Designing a minibinder for a mycobacterial low-complexity protein

The target is a low-complexity protein from Mycobacterium.

Target sequence: MLALLLRRLTDYTRADLRGADFSQAQPVDFDGCHLAGADLTGARLGTASFEKAKLVGARLIGASASLGAVLAGADLTGAELDGFDALGANLAHVTAPAARACGMRLSEAEAGNSVWLGAVLVGADFYKTALGGADFRGANLTNAKLRQCQLNGSQTTDFRGANLTGADMDGATLYNVDFRGANLTGARLTDILIEKTRWDGAVLTGSHISIQGGSYQL

Starting binder: MTEFEKFLVEFLAKKFNVDKEKIKKLVEKHPQDLGEIMKELGNEGVVENFSIFELAEEFREEYRRRFR

In silico complex, binder last:
Amino acid sequence: MLALLLRRLTDYTRADLRGADFSQAQPVDFDGCHLAGADLTGARLGTASFEKAKLVGARLIGASASLGAVLAGADLTGAELDGFDALGANLAHVTAPAARACGMRLSEAEAGNSVWLGAVLVGADFYKTALGGADFRGANLTNAKLRQCQLNGSQTTDFRGANLTGADMDGATLYNVDFRGANLTGARLTDILIEKTRWDGAVLTGSHISIQGGSYQL
Amino acid sequence: MTEFEKFLVEFLAKKFNVDKEKIKKLVEKHPQDLGEIMKELGNEGVVENFSIFELAEEFREEYRRRFR
Repeated sequence: MLALLLRRLTDYTRADLRGADFSQAQPVDFDGCHLAGADLTGARLGTASFEKAKLVGARLIGASASLGAVLAGADLTGAELDGFDALGANLAHVTAPAARACGMRLSEAEAGNSVWLGAVLVGADFYKTALGGADFRGANLTNAKLRQCQLNGSQTTDFRGANLTGADMDGATLYNVDFRGANLTGARLTDILIEKTRWDGAVLTGSHISIQGGSYQL
Repeated sequence: MTEFEKFLVEFLAKKFNVDKEKIKKLVEKHPQDLGEIMKELGNEGVVENFSIFELAEEFREEYRRRFR
């Protein structure tokens, strides 16, 4: 019932959708919809689609998207994503500059060519996340969990000026990555595959770096 | 259980050739938390070598096809 009603609207600006359960029988599509400032705190997104949705300043605190929700191309500028569970979600080409995403779960998500410029991602979980071409310039990735993430793409994966203090990047694939000016103090980068990566001005104090060996194909 | 969750039980049981009652108990324990469900199945040695992203995408496609 709620899902059927929502499918007829395109403007959900500042809508109160706290705890909404979109995992009902009727799939919900918010593709291209206006959701600026919408409150989806604790919502279960089910298989809902927010492709290219306008979610500027939206709240997704503690929401769940782990059952095939799509946010590809969505605008999450300044969104509140703390504890948002995006396990296995499609976040390709998402733009989330200045988003607050402490403890967000992006493990095994697709997030290629996404934008996290200046975002707060303290303790965010990127285990096995596809991040090729993502823009993390100036992001706070303190204690982020990036084990076995895929930082390889045709476009540079950009961490210039990012704070990666204490980040765990063990087993990551670092192909065409830019760490210029990044703070990697105490970071772990053991057993990595690495090529075409820039380090000029990076701070590596207390970091652990080891290379798995030469790989010719990725 | 919701219709969504019943479909998830059917999907996982068929996909991994696992008893429906085992999957049902895990879905009831971890409502709509695919990560925890698959973690427990993996710990029991029931499933291995899967991608959560691909699994979730396949589920989404089948669910939306059926309940269009």

All the structures here are computed models, and the binding outcomes are predictions drawn from them, not measurements.

Leu34Asp + Phe53Asn + Arg64Val in the binder, compared with the starting design, produces looser predicted binding. Two hydrophobic side chains, in helices 3 and 4, become polar, and helix 4 loses a positive charge. Neither design docks reliably, so contacts cannot explain the result. The starting design remains the baseline, the design to beat.

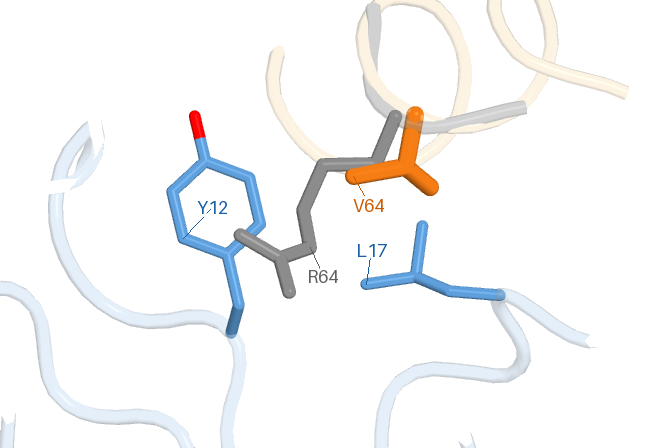
Arg64Val near target Tyr12 and Leu17, with the old binder overlaid on the new pose, the old side chain gray, the new one orange and target residues blue. The close-ups each come from a single predicted structure, whose polar contacts are dashed; only those that persist from model to model count as bonds in the text.

Against that baseline, Leu34Asp + Phe59Asn + Arg60Pro lowers predicted affinity. The binder's placement is again uncertain. Proline lacks the backbone hydrogen that helices rely on and may disturb helix 4, but its effect is not isolated.

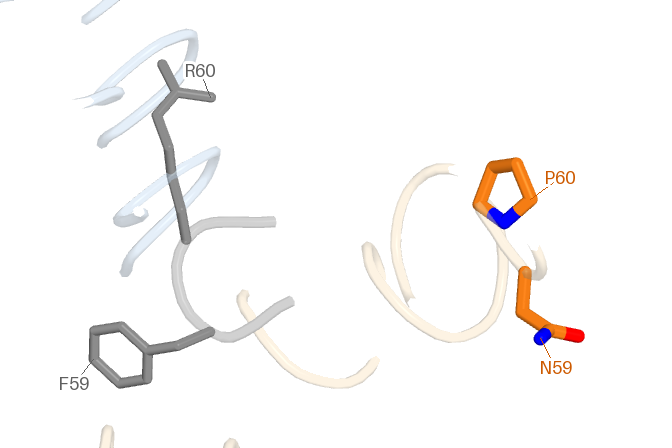
Arg60Pro and Phe59Asn, with the old binder overlaid on the new pose.

Swapping in Phe4Asp + Leu34Pro + Ala56Glu is expected to leave a weaker binder. Helices 1 and 4 gain acidic side chains and helix 3 a proline, with no dependable interface to show which matters.

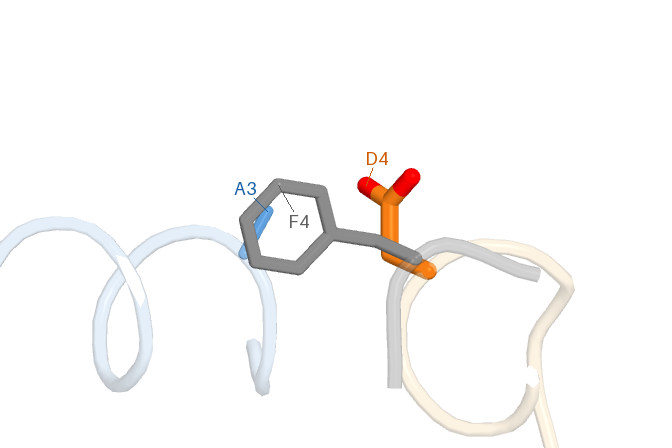
Phe4Asp near target Ala3, with the old binder overlaid on the new pose.

Variant Arg60Thr + Arg64Ile shows a computed loss in affinity. Two arginines in helix 4 give way to beta-branched residues, which generally suit helices less well. That is only a possible cause, as the docking remains unresolved.

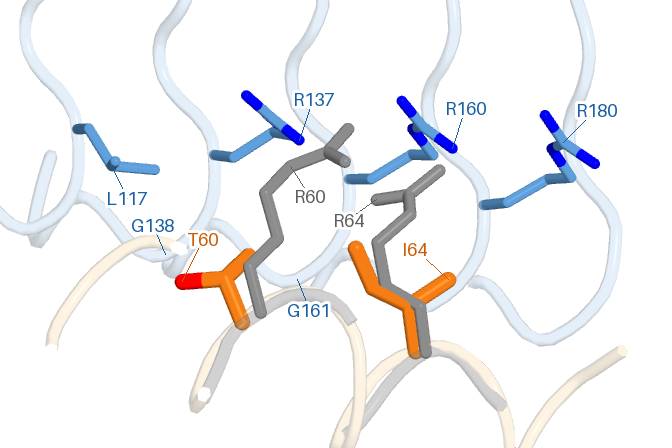
Arg60Thr and Arg64Ile near target Arg137, Arg160 and Arg180, with the old binder overlaid on the new pose.

Ile52Lys + Phe53Ser produces looser modeled binding than the starting design. Making these helix 4 neighbors polar may remove a useful hydrophobic patch, though neither model is certain enough to confirm it.

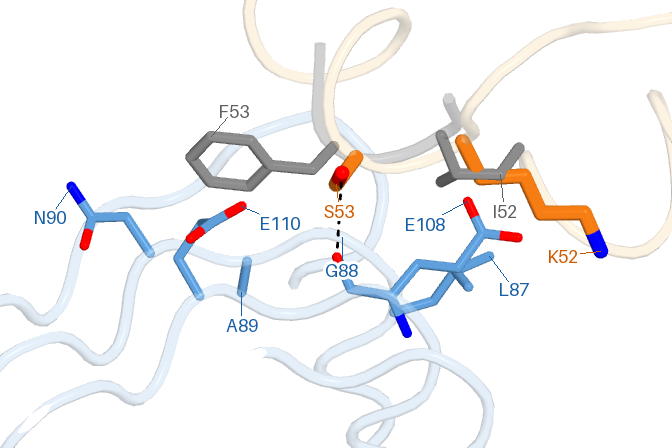
Phe53Ser and Ile52Lys near target Leu87, Asn90, Glu108 and Glu110.

Phe4Gln + Ile52Leu + Arg64Trp greatly raises predicted affinity and becomes the baseline. The binder now settles into a defined position on the target's loops. In helix 1, its Gln4 hydrogen bonds to target Thr47 and the backbones of Phe22 and Thr47, and makes a backbone-to-backbone bond with Ser23. Phenylalanine has no amide to offer such side-chain bonds.

In helix 4, binder Leu52 rests against target Leu87, Gly88 and Glu108. Binder Trp64 spreads across target Pro27, Val28, Asp29 and Ser49 and hydrogen bonds to Thr47. A broad ring carrying a hydrogen bond donor seems well suited to this patch, although the three mutations share the credit.

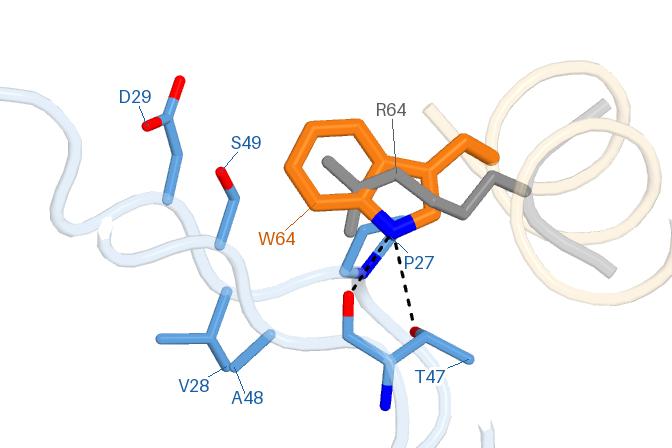
Arg64Trp with target Pro27, Val28, Asp29, Thr47, Ala48 and Ser49.

Swapping in Glu3His + Leu52Ile + Leu55Val gives a predicted stronger binder, and all three are carried forward. The local contacts do not explain why. Binder His3 only grazes the target where glutamate lay against Ala25, the restored Ile52 keeps only target Glu108, and position 55 has no lasting contact either way. Small shifts elsewhere may matter, as binder Leu34 gains a backbone hydrogen bond with target Ser66 while binder Gln32 loses one.

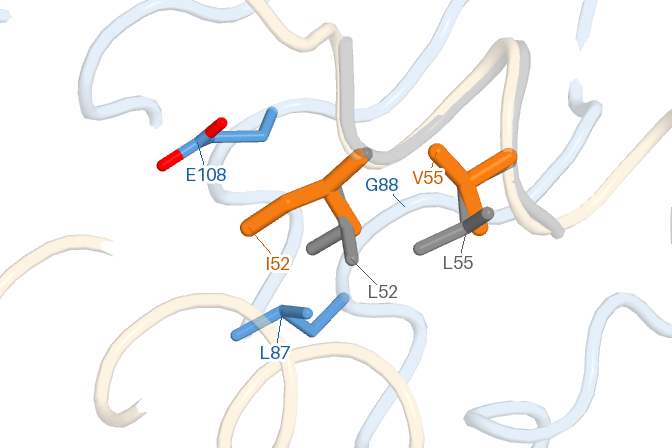
Leu52Ile and Leu55Val with target Leu87, Gly88 and Glu108.

Variant Tyr63Phe + Trp64Arg shows a large loss in predicted affinity. Without its hydroxyl, binder residue 63 still touches target Pro27 but no longer bonds to the Ala25 backbone. Binder Arg64 finds backbone hydrogen bonds, yet of the target surface that tryptophan covered it packs only against Pro27. Those bonds appear to be poor compensation for the ring and hydroxyl, and the baseline stands.

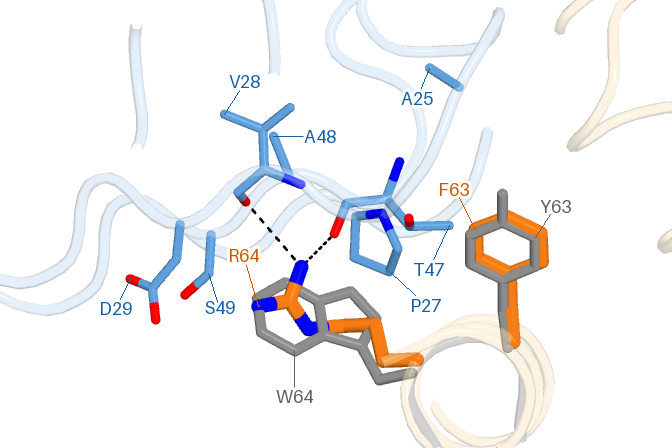
Trp64Arg and Tyr63Phe with target Ala25, Pro27, Val28 and Thr47.

Phe53Thr + Glu57Ile produces much looser computed binding than the baseline. Binder Phe53 lies across target Ala89, Asn90 and Glu110, whereas threonine keeps only Glu110 and adds a bond to the Glu108 backbone. Binder position 57, on the same helix, had little contact to lose, so the missing ring is the likelier cause.

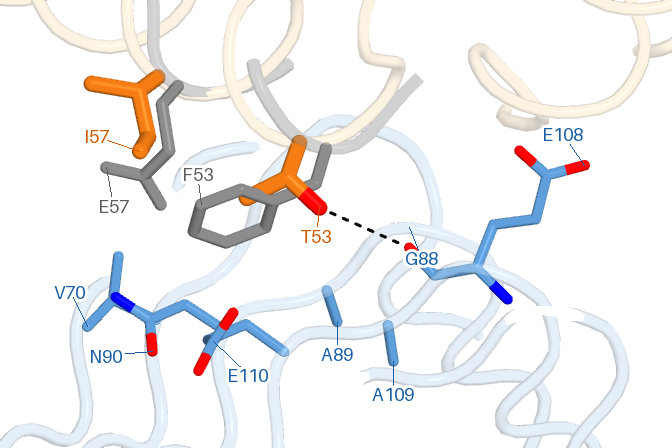
Phe53Thr and Glu57Ile with target Ala89, Asn90, Glu108 and Glu110.

From the same baseline, Asp33Asn + Leu34Val + Phe59Ala lowers predicted affinity. In the binder loop before helix 3, Asn33 gives up a salt bridge with target Arg105 but also removes a negative charge beside target Asp85. Binder Val34 preserves leucine's contacts with target Ser66 and Leu67, while Ala59 no longer reaches target Thr47. Lost bulk at 59 is a plausible cost.

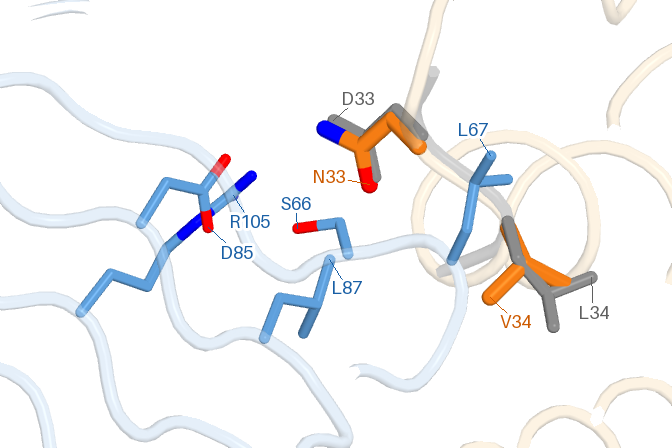
Asp33Asn and Leu34Val with target Ser66, Leu67, Asp85 and Arg105.

Swapping in Glu36Arg + Phe53Val + Tyr63Glu is expected to leave a far weaker binder. In helix 3, Arg36 turns a salt bridge with target Arg105 into a meeting of positive charges. Binder Val53 loses target Ala89 and Asn90, touching Gly88 and Ala109 instead, and binder Glu63 trades the bond to target Ala25 for one to Thr47. Repulsion and the loss of two rings probably outweigh a new salt bridge from binder Lys39 to target Glu108.

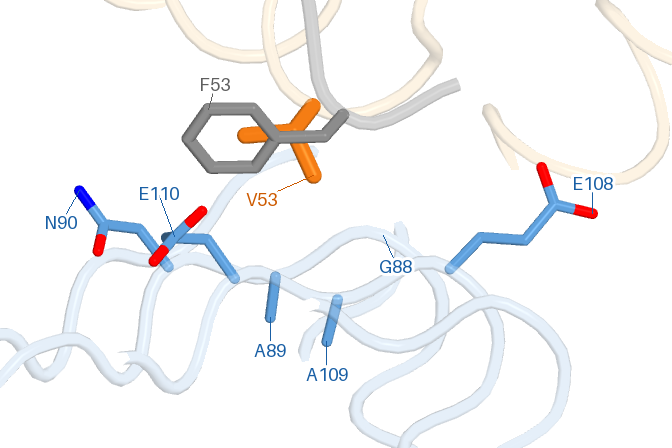
Phe53Val with target Gly88, Ala89, Asn90, Ala109 and Glu110.

Variant Thr2Arg + Leu34Phe + Gly35Ala brings a steep loss in modeled affinity. Binder Thr2 hydrogen bonds to target Ser23, whereas arginine pairs with Asp21 but sits close to the target's positive Arg44. Binder Phe34 loses both the backbone bond to target Ser66 and the packing against Leu67. Although binder Ala35 now meets target Leu87, the salt bridge from binder Glu36 disappears, suggesting that the added bulk unseats the start of helix 3.

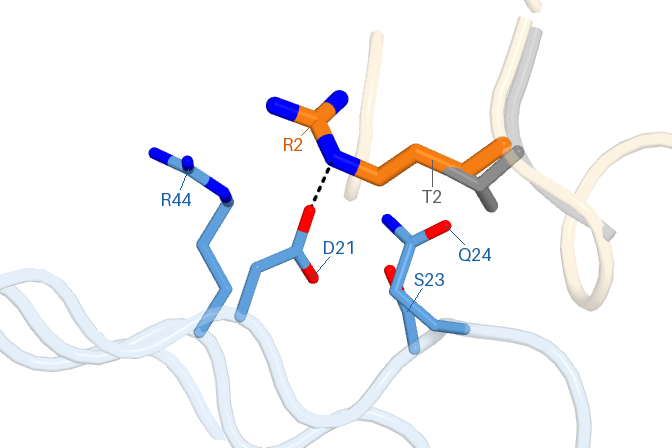
Thr2Arg with target Asp21, Ser23, Gln24 and Arg44.

Asp33Asn + Phe67Tyr produces tighter predicted binding and becomes the baseline. Binder Asn33 again gives up the salt bridge to target Arg105, but here its neutral amide hydrogen bonds to target Asp85, which aspartate would repel. At the end of helix 4, Tyr67 sits against target Pro27, which phenylalanine only brushed. Either mutation could drive the gain, and the earlier loss involving Asp33Asn may have come from its companions.

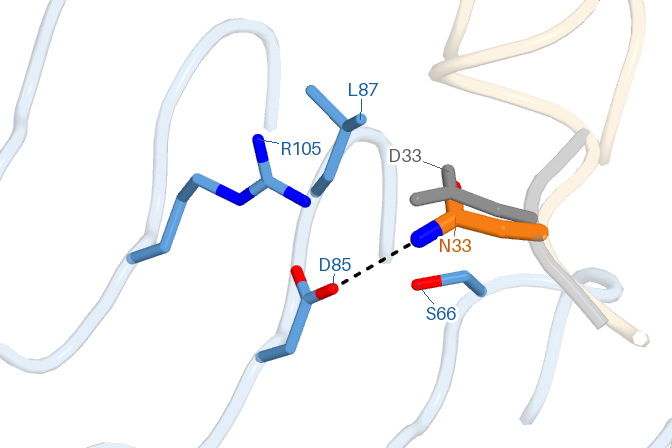
Asp33Asn with target Ser66, Asp85, Leu87 and Arg105.

Against this baseline, His3Phe + Phe59Trp + Trp64Asp sharply lowers computed affinity. Binder Phe3 keeps the contact with target Ala25, and binder Trp59 still touches target Thr47 while bonding to the Leu67 backbone. Binder Asp64, however, loses nearly everything tryptophan provided and only skims target Pro27, making it the leading suspect.

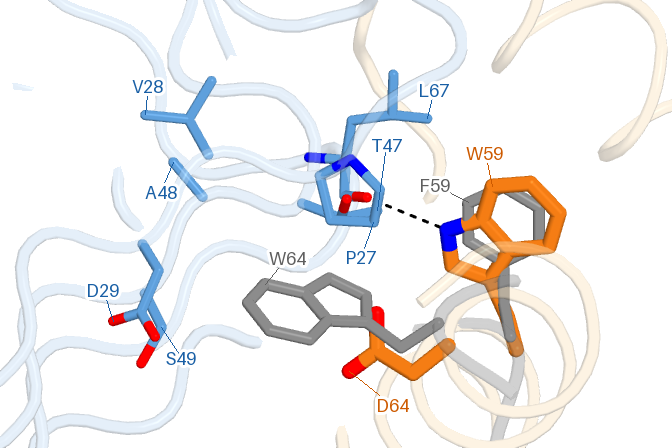
Trp64Asp and Phe59Trp with target Pro27, Asp29, Thr47 and Leu67.

Swapping in Glu36Asp + Phe59Leu is predicted to leave a much weaker binder. The shorter Asp36 keeps the salt bridge to target Arg105 but loses Leu87, while binder Leu59 keeps target Leu67 but loses Thr47. Binder Gln4 and Tyr63 also lose their bonds to the target's Gln24 backbone. Preserving charge and hydrophobicity seems insufficient when the side chains shrink.

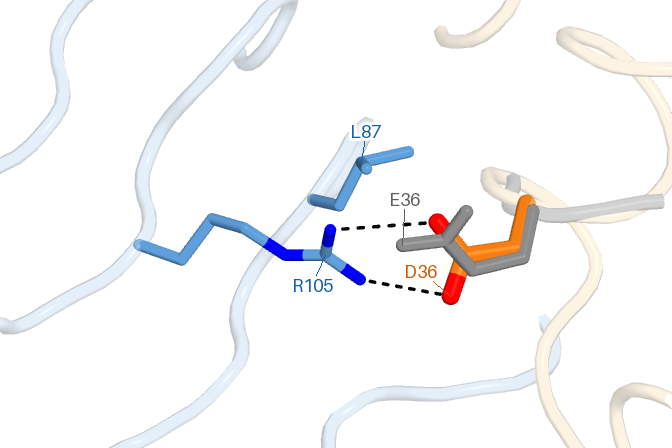
Glu36Asp with target Leu87 and Arg105.

The best design carries Glu3His + Phe4Gln + Asp33Asn + Leu55Val + Arg64Trp + Phe67Tyr, with position 52 back at isoleucine. Its interface is confidently modeled, and it is predicted to bind far better than the starting design.

Final binder: MTHQEKFLVEFLAKKFNVDKEKIKKLVEKHPQNLGEIMKELGNEGVVENFSIFEVAEEFREEYWRRYR

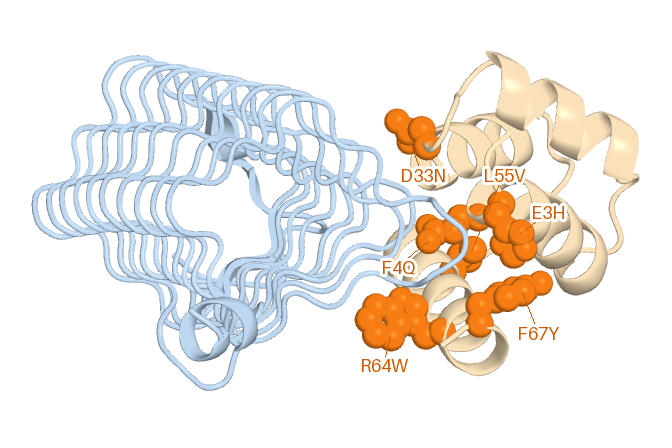
The final complex, with the target pale blue, the binder pale orange and side chains that differ from the start as orange spheres.

The predictions favor a binder that lays aromatic side chains over this target's loops and hydrogen bonds to their exposed backbone. On binder helix 4, that means tryptophan at 64 for the target patch around Pro27 and Thr47, tyrosines at 63 and 67 beside it, phenylalanine at 59 for target Thr47 and Leu67, and phenylalanine at 53 for target Ala89, Asn90 and Glu110.

Around those rings, the models favor binder Thr2 and Gln4 for hydrogen bonds near target Ser23, a neutral amide at 33 facing target Asp85, leucine at 34 against target Leu67, and a glutamate at 36 long enough to reach both target Leu87 and Arg105. They disfavor variants that shrink the rings at binder positions 53, 59 or 64, crowd the start of helix 3, or add positive charge beside target Arg44 or Arg105. Because every variant combines mutations, each of these preferences is an inference.